Interviewer: The target is an HTH arsR-type domain-containing protein from Halobacteria, possibly just one domain of it.

Target sequence: MADERRHDRDENETDERTASSAGEARLRDDFFTGPRIATFEDYLEQLDAIANSTRFVICYLLYEDGDTTYKELSNATDKAGNALNHHLDTLQSAGLITQSKQRVDGQERSVYTLSILGQKLIDPMIDLIAEEGDLAEQYT

Starting minibinder: SRERRYRNFALDIYLAVFEDPESARRLEELMGGESEVFEEFREKLREIFAKRGEKSPEELMEEIIALFKEYAPDLGEEYEEELRRIRQ

This is the structural model for those sequences.
């Protein structure tokens, strides 16, 4: 109701004027003043990328095992074709994994690596899971 | 989007050089273990990031890659290949 009155008076274009909550405005004031490398939305996409069992498992495997081939990821996740490719693309778009090509017997193989950004995102989650397990064992 | 991929690529490099001691140590080793050379590289990289608001994410990545080619050529070539993949 009240927000319609504001739009009628000010702007026809909404991109720069997109309303944000008071909480969002505070967060942007706290962390996103001046030029940043990544945007608030980029960080949200990173979280969204690992809020999925297959994608979390991919990051976990790369975290634990190191660089892993497409075939190895396919076997470990029981995903293949378009489904696996979509998951890998989602992780790559969020900057959490990188792909390289390596030659094996004259053929190129896709090899995936957890990026430093990906490592810093997944590490606190693994630590939390591990710490909870340690506490549970301590109190049993 | 390609712009998001460029931004996240730059962020990953920033974290590797300035916020992850293990990765920074490995980079120093790639530069011959020479502290003065590595610090010179870091100073130049910091300058590039300091001016990030004056350029697009793609332009930022191009400057970063050029610097890596000067100080760690093999890694610079690897990063250039990655940038080409994002462009396609």
């Amino acid at each position: 109701m009240a927000d319609e009155r504001r739009h009628d008076r000010d702007e026809n274009e909404t991109d720069e004027r997109t309303a944000s909550s008071a909480g969002e405005a505070r967060l942007r004031d706290d962390f996103f003043t001046g030029p940043r490398i990544a945007t608030f939305e980029d960080y949200l996409e990173q979280l969204d990328a690992i809020a999925n069992s297959t994608r979390f498992v991919i990051c976990y495997l790369l975290y634990e095992d190191g660089d892993t081939t497409y075939k190895e990821l396919s076997n470990a996740t029981d995903k293949a074709g378009n489904a696996l490719n979509h998951h890998l693309d989602t992780l790559q778009s969020a900057g959490l994994i990188t792909q390289s090509k390596q030659r094996v017997d004259g053929q190129e193989r896709s090899v995936y690596t957890l990026s430093i950004l990906g490592q810093k995102l997944i590490d606190p989650m693994i630590d939390l899971i591990a710490e909870e397990g340690d506490l549970a064992e301590q109190y049993t | 989007s390609r712009e998001r991929r460029y931004r996240n690529f730059a962020l990953d490099i920033y974290l590797a050089v300035f916020e992850d001691p293990e990765s920074a140590r490995r980079l120093e080793e790639l530069m011959g273990g020479e502290s003065e050379v590595f610090e010179e590289f870091r100073e130049k990289l910091r300058e590039i990031f300091a001016k990030r608001g004056e350029k697009s994410p793609e332009e930022l990545m191009e400057e970063i890659i050029a610097l890596f080619k000067e100080y760690a050529p093999d890694l610079g070539e690897e990063y250039e290949e990655e940038l080409r993949r994002i462009r396609q």

Designer: Every structure and outcome here is a computed prediction, with no lab measurement behind it.

Interviewer: The binder's Arg7 lies against target Thr39 and forms a salt bridge with Asp42, while its Ser23 grazes Ile116. Are R7E and S23N tolerated without loss of predicted affinity?

Designer: No, much of it is lost, and the complex can't be modelled reliably. Glutamate probably repels Asp42 where arginine attracted it, though S23N may contribute.

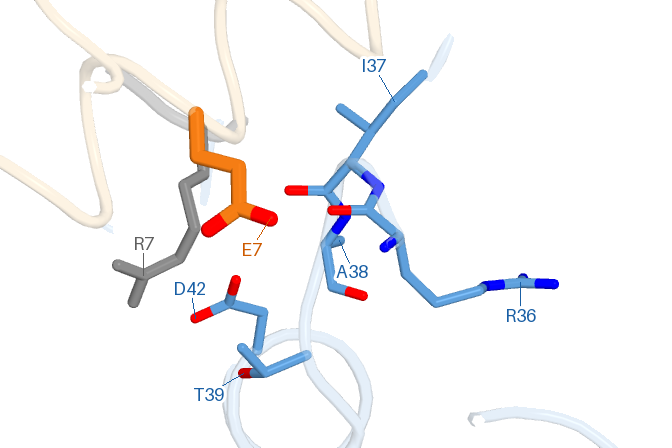
R7E overlaid on the earlier pose near target Ile37, Thr39 and Asp42, with the old side chain gray, the new one orange and target residues blue. Each close-up shows one of several predicted models, with close polar atoms joined by dashes; the text counts only contacts that most of the models share.

Interviewer: Next, R7Q comes with L15G. The binder's Leu15 rests against target Leu117 and Lys120. Does this make a weaker binder?

Designer: Yes, much weaker in the prediction, with no dependable pose. Glutamine can't form the salt bridge, and glycine removes a hydrophobic contact and tends to loosen helices. Either could be responsible.

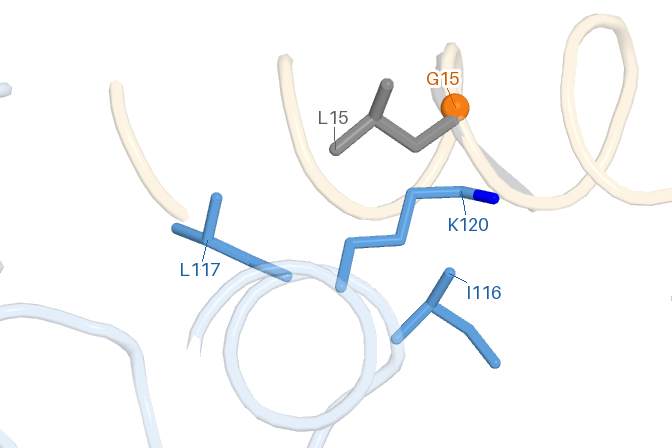
L15G overlaid on the earlier pose beside target Ile116, Leu117 and Lys120.

Interviewer: The binder's Asp12 touches target Ser115, Ile116 and Leu117, hydrogen bonding to the backbone of the latter two. Is a variant with D12Y and L15D worse at binding than the working design?

Designer: Yes, it's predicted to be far worse, and its placement is uncertain. Tyrosine may be too bulky to reproduce those bonds, while aspartate at 15 would put a charge against greasy Leu117.

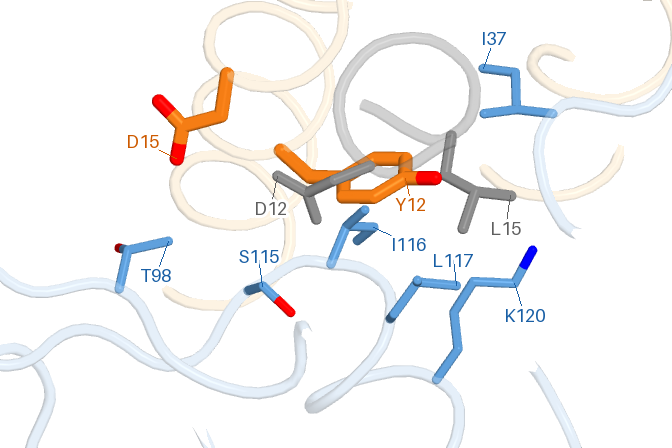
D12Y and L15D near target Ser115, Ile116, Leu117 and Lys120.

Interviewer: The binder's Ala10 only brushes target Ile37. How's binding affected by A10L, together with D12Q at that backbone-bonding position?

Designer: It isn't, really, in the prediction, so the starting design stays. Gln12 keeps both backbone bonds, which suggests a charge isn't essential there. Leu10 still hardly reaches Ile37. Binder Leu15 gains target Ile116, while Arg5 and Asn8 lose target Ser93 and Ala94, respectively.

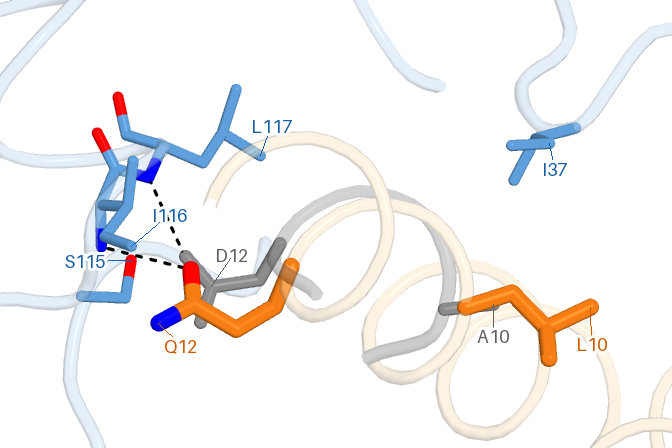
D12Q and A10L with target Ile37, Ser115, Ile116 and Leu117.

Interviewer: The binder's Asp20 forms a salt bridge with target Lys120. Is the interaction likely to be reinforced by D20L plus D12M, again replacing Asp12?

Designer: No, likely undermined, and no convincing pose emerges. Methionine is a poor hydrogen-bond partner for backbone, and leucine can't pair with lysine's charge. I can't separate those effects.

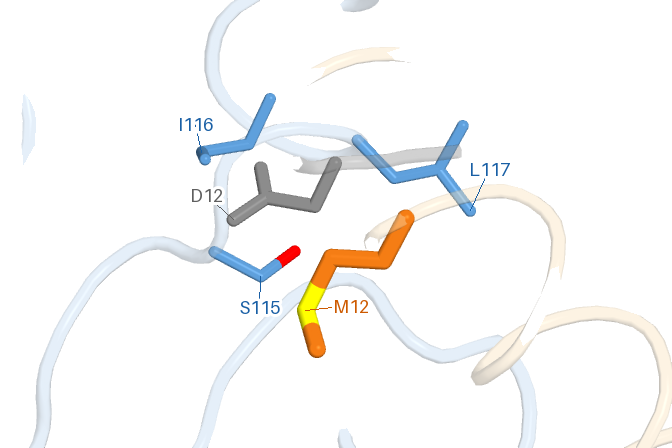
D12M beside target Ser115, Ile116 and Leu117.

Interviewer: The binder's Leu11 nestles among target Ile37, Tyr43 and Leu117. Is a variant with L11Y and R7Q, at the Asp42 partner, worse at binding the target?

Designer: Yes, it is predicted to be far worse, with no trustworthy arrangement. Tyrosine may crowd a hydrophobic space that suits leucine, but the missing arginine could also explain it.

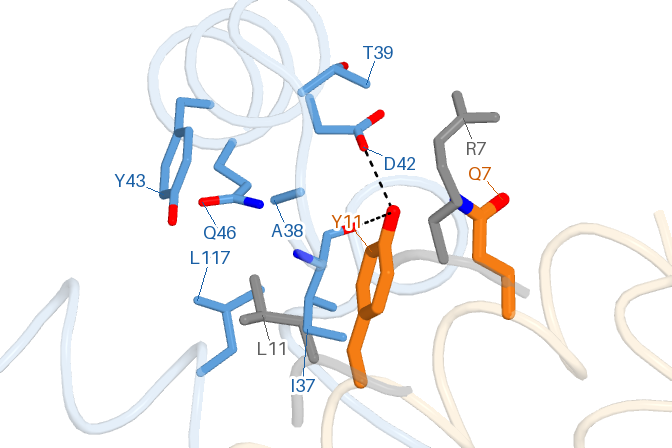
L11Y and R7Q among target Ile37, Asp42, Tyr43 and Leu117.

Interviewer: The binder's Arg5 leans on target Ser93. Is R5H, also paired with R7Q, tolerated without loss of affinity?

Designer: No, predicted affinity falls steeply, and the pose is again unresolved. Three different pairings with R7Q fare this way, so I suspect the lost salt bridge, although none tests it alone.

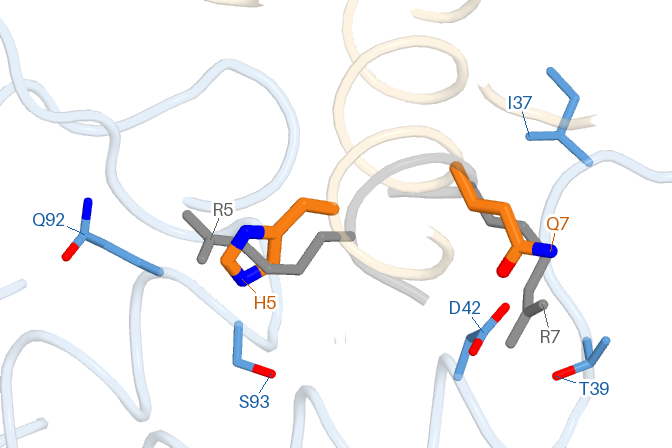
R7Q and R5H near target Thr39, Asp42, Gln92 and Ser93.

Interviewer: The binder's loop residue Arg52 touches target Pro35 and Ile37 and hydrogen bonds to Pro35's backbone. Do R52V and D12E, at the position facing Ile116 and Leu117, weaken binding?

Designer: No, it's predicted to be stronger, and both enter the working design. Glu12 keeps the two backbone bonds. Val52 gives up arginine's bond but contacts Pro35, Arg36 and Ile37. Binder Leu15 gains Ile116, while Arg5 and Asn8 shed some contacts. Glutamate's reach or valine's fit on a hydrophobic patch could explain the gain.

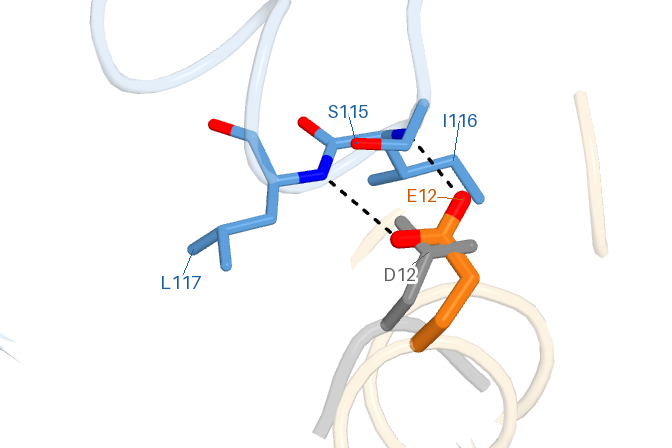
D12E beside target Ser115, Ile116 and Leu117.

Interviewer: The binder's Ser1 skims target Ser93, and its Tyr14 lies on Ile37. Is the variant with S1Y and Y14I worse than the working design?

Designer: Yes, worse as modelled. Tyr1 adds little, and Ile14 scarcely reaches Ile37. Binder Arg7 picks up Ile37, while Arg4 trades its Asp42 salt bridge for hydrogen bonds to Ser93. That trade, or the smaller residue at 14, may be the cost.

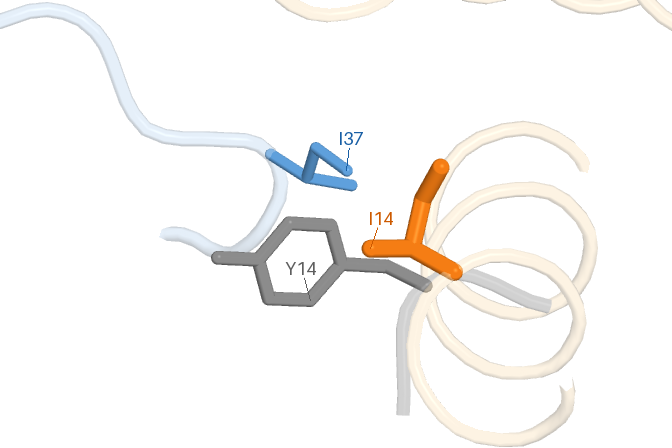
Y14I next to target Ile37.

Interviewer: How's binding affected by S23F alone, where the binder's serine just grazes target Ile116?

Designer: Negatively, in the prediction. Phe23 makes no consistent contact with the target, so the contacts don't explain the decline.

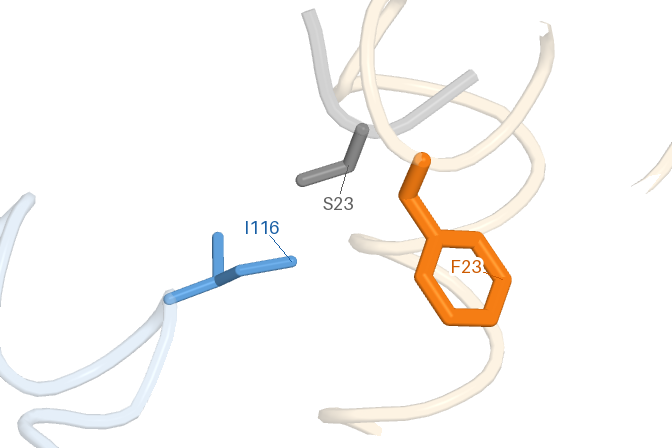
S23F near target Ile116.

Interviewer: The binder's Arg4 pairs with target Asp42 and touches Glu45, and Glu12 holds the backbone of Ile116 and Leu117. Are R4H and E12L likely to reinforce the interaction?

Designer: No, they likely undermine it badly, leaving no credible pose. Leucine's side chain can't hydrogen bond, and histidine is shorter than arginine and mostly neutral, so polar anchors at two sites may go together.

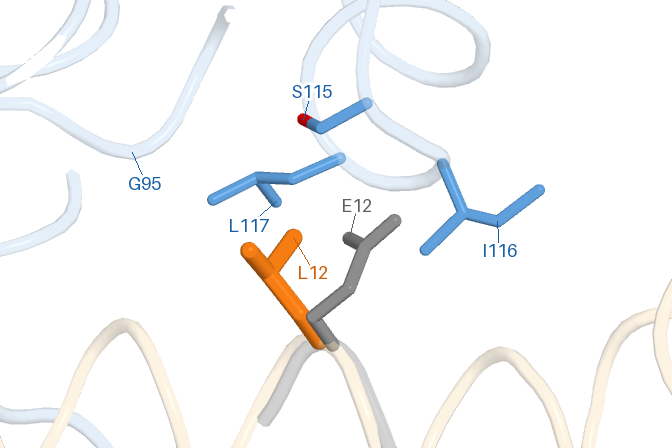
E12L beside target Ser115, Ile116 and Leu117.

Interviewer: In the working design, Asn8 hydrogen bonds to the backbone of target Ser93 and touches Gly95. Is the N8F variant worse at binding the target?

Designer: No, it is predicted to be far better, and N8F is kept. The ring contacts target Asp42, Gln46, Ala94, Gly95 and Leu117, apparently filling a hollow that asparagine leaves partly empty. That burial seems to outweigh the lost bond. Binder Arg5 regains Ser93, and Arg7 gains Ile37 as Tyr14 loses it.

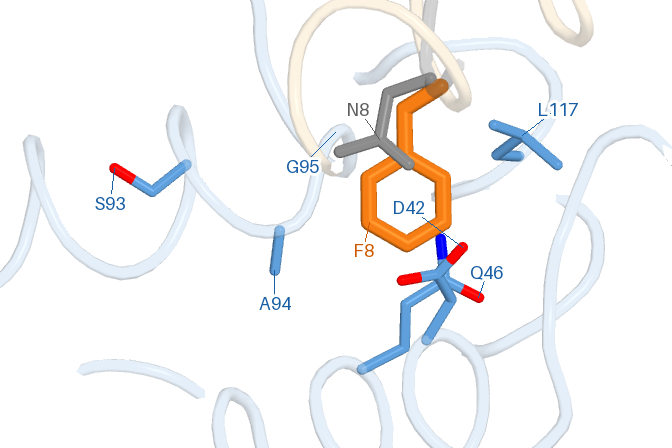
N8F among target Asp42, Gln46, Ala94, Gly95 and Leu117.

Interviewer: The binder's Arg7 now touches target Ile37 and Thr39 and still pairs with Asp42. Is R7I tolerated without loss of affinity?

Designer: No, predicted affinity drops. Ile7 contacts Ile37, Ala38 and Asp42 but can't form a salt bridge, and new contacts from binder Arg4, Leu11 and Tyr14 don't compensate. This lone substitution is the clearest sign that arginine matters here, probably for its charge and reach.

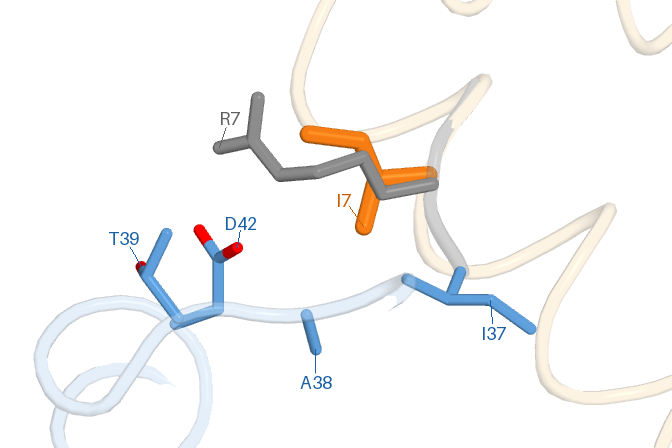
R7I beside target Ile37, Ala38, Thr39 and Asp42.

Interviewer: The binder's Ala16 makes only glancing contact with target Ile116. Does A16L make it a weaker binder?

Designer: Yes, the prediction is weaker. Leu16 does settle against Ile116, so the contacts offer no explanation. An added hydrophobic contact needn't be a gain.

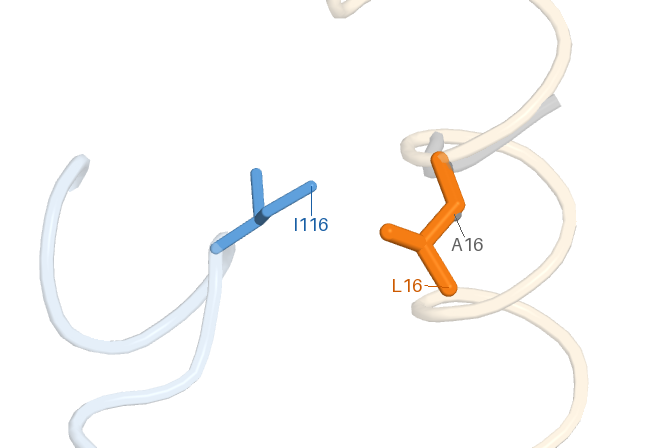
A16L next to target Ile116.

Interviewer: The binder's Arg5 rests on target Ser93, and Ala10 is at the fringe of Ile37. Is the variant with R5Q and A10I worse than the working design?

Designer: No, it's predicted to be better, and both are carried forward. Gln5 keeps Ser93, and Ile10 sits properly against Ile37, though binder Val52 loses target Arg36. Leucine hardly reached Ile37 in an earlier design, so isoleucine's branching may fit better, but R5Q could share the credit.

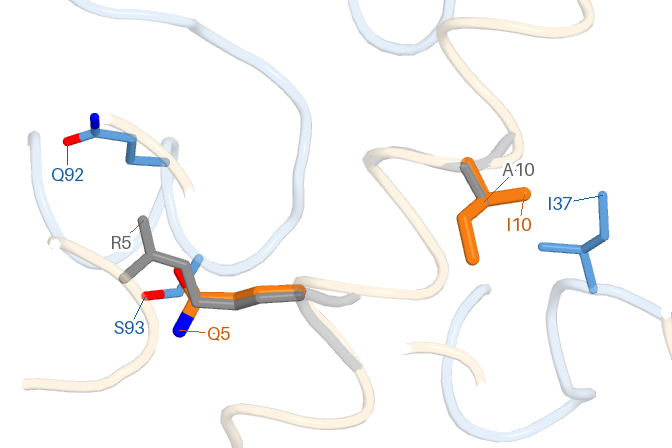
R5Q and A10I with target Ile37, Gln92 and Ser93.

Interviewer: The binder's Phe8 sits between target Gln46, Ala94 and Leu117, and Glu12 bonds to the Ile116 and Leu117 backbone. How's binding affected by F8Y with E12D?

Designer: Negatively, as computed. Tyr8 keeps the ring's contacts and adds hydrogen bonds to target Glu45 and the Asp42 backbone, and binder Arg4 gains a salt bridge with Glu45. Asp12 keeps its backbone bonds but loses Ser115. Burying a hydroxyl may cost more than it returns, or the shorter acid may fit less well.

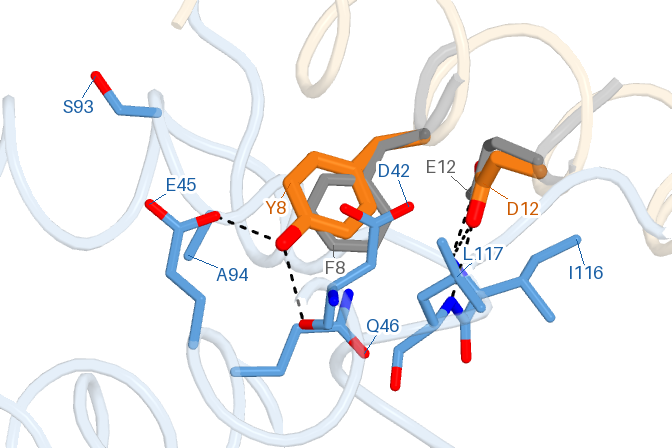
F8Y and E12D near target Asp42, Glu45, Gln46, Ile116 and Leu117.

Interviewer: The binder's Gln5 touches target Ser93, and Glu12 lies along Ser115 and Ile116. Are Q5R and E12D, both starting residues, likely to reinforce the interaction?

Designer: No, likely undermine it. Arg5 still touches Ser93, and Asp12 keeps both backbone bonds while contacting Ser115, Ile116 and Leu117, so the contacts reveal little. E12D appears in two declines, hinting that glutamate is preferable, but it is never isolated.

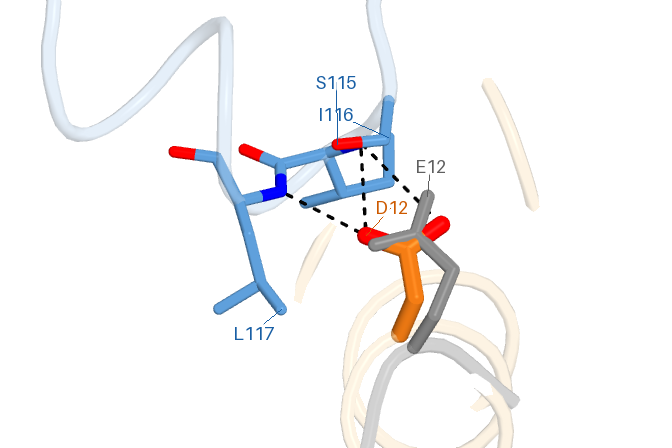
E12D beside target Ser115, Ile116 and Leu117.

Interviewer: Which design comes out best overall?

Designer: The one carrying R5Q, N8F, A10I, D12E and R52V. It is predicted to bind far better than the start, with a confidently modelled interface.

Its sequence: SRERQYRFFILEIYLAVFEDPESARRLEELMGGESEVFEEFREKLREIFAKVGEKSPEELMEEIIALFKEYAPDLGEEYEEELRRIRQ

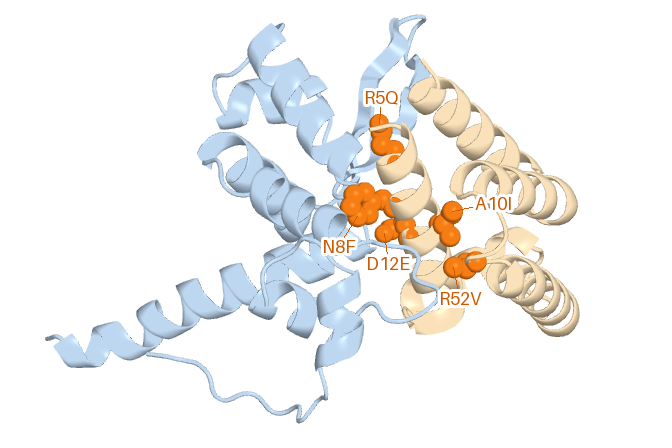
The whole final complex, with the target pale blue, the binder pale orange and side chains that differ from the start as orange spheres.

Interviewer: So what does this target want from a binder?

Designer: The predictions favor an interface carried mainly by the binder's first helix. The best-supported choices are phenylalanine at 8, reaching between target Gln46, Ala94 and Leu117, and arginine at 7, pairing with Asp42, as Arg4 also does. Position 12 seems to need a hydrogen-bond acceptor for the backbone of Ile116 and Leu117, with glutamate the apparent preference.

Around those, they favor hydrophobic side chains: binder Ile10, Leu11, Phe49 and Val52 around target Ile37, and Leu11 and Leu15 against Leu117. Glutamine serves at 5, beside Ser93. These choices rest on paired substitutions or contacts alone, so they are less certain.

The predictions argue against replacing Arg7 or adding hydrophobic bulk at 16 or 23. More tentatively, they disfavor hydrophobic residues at 12, tyrosine at 8 or 11, and glycine or aspartate at 15.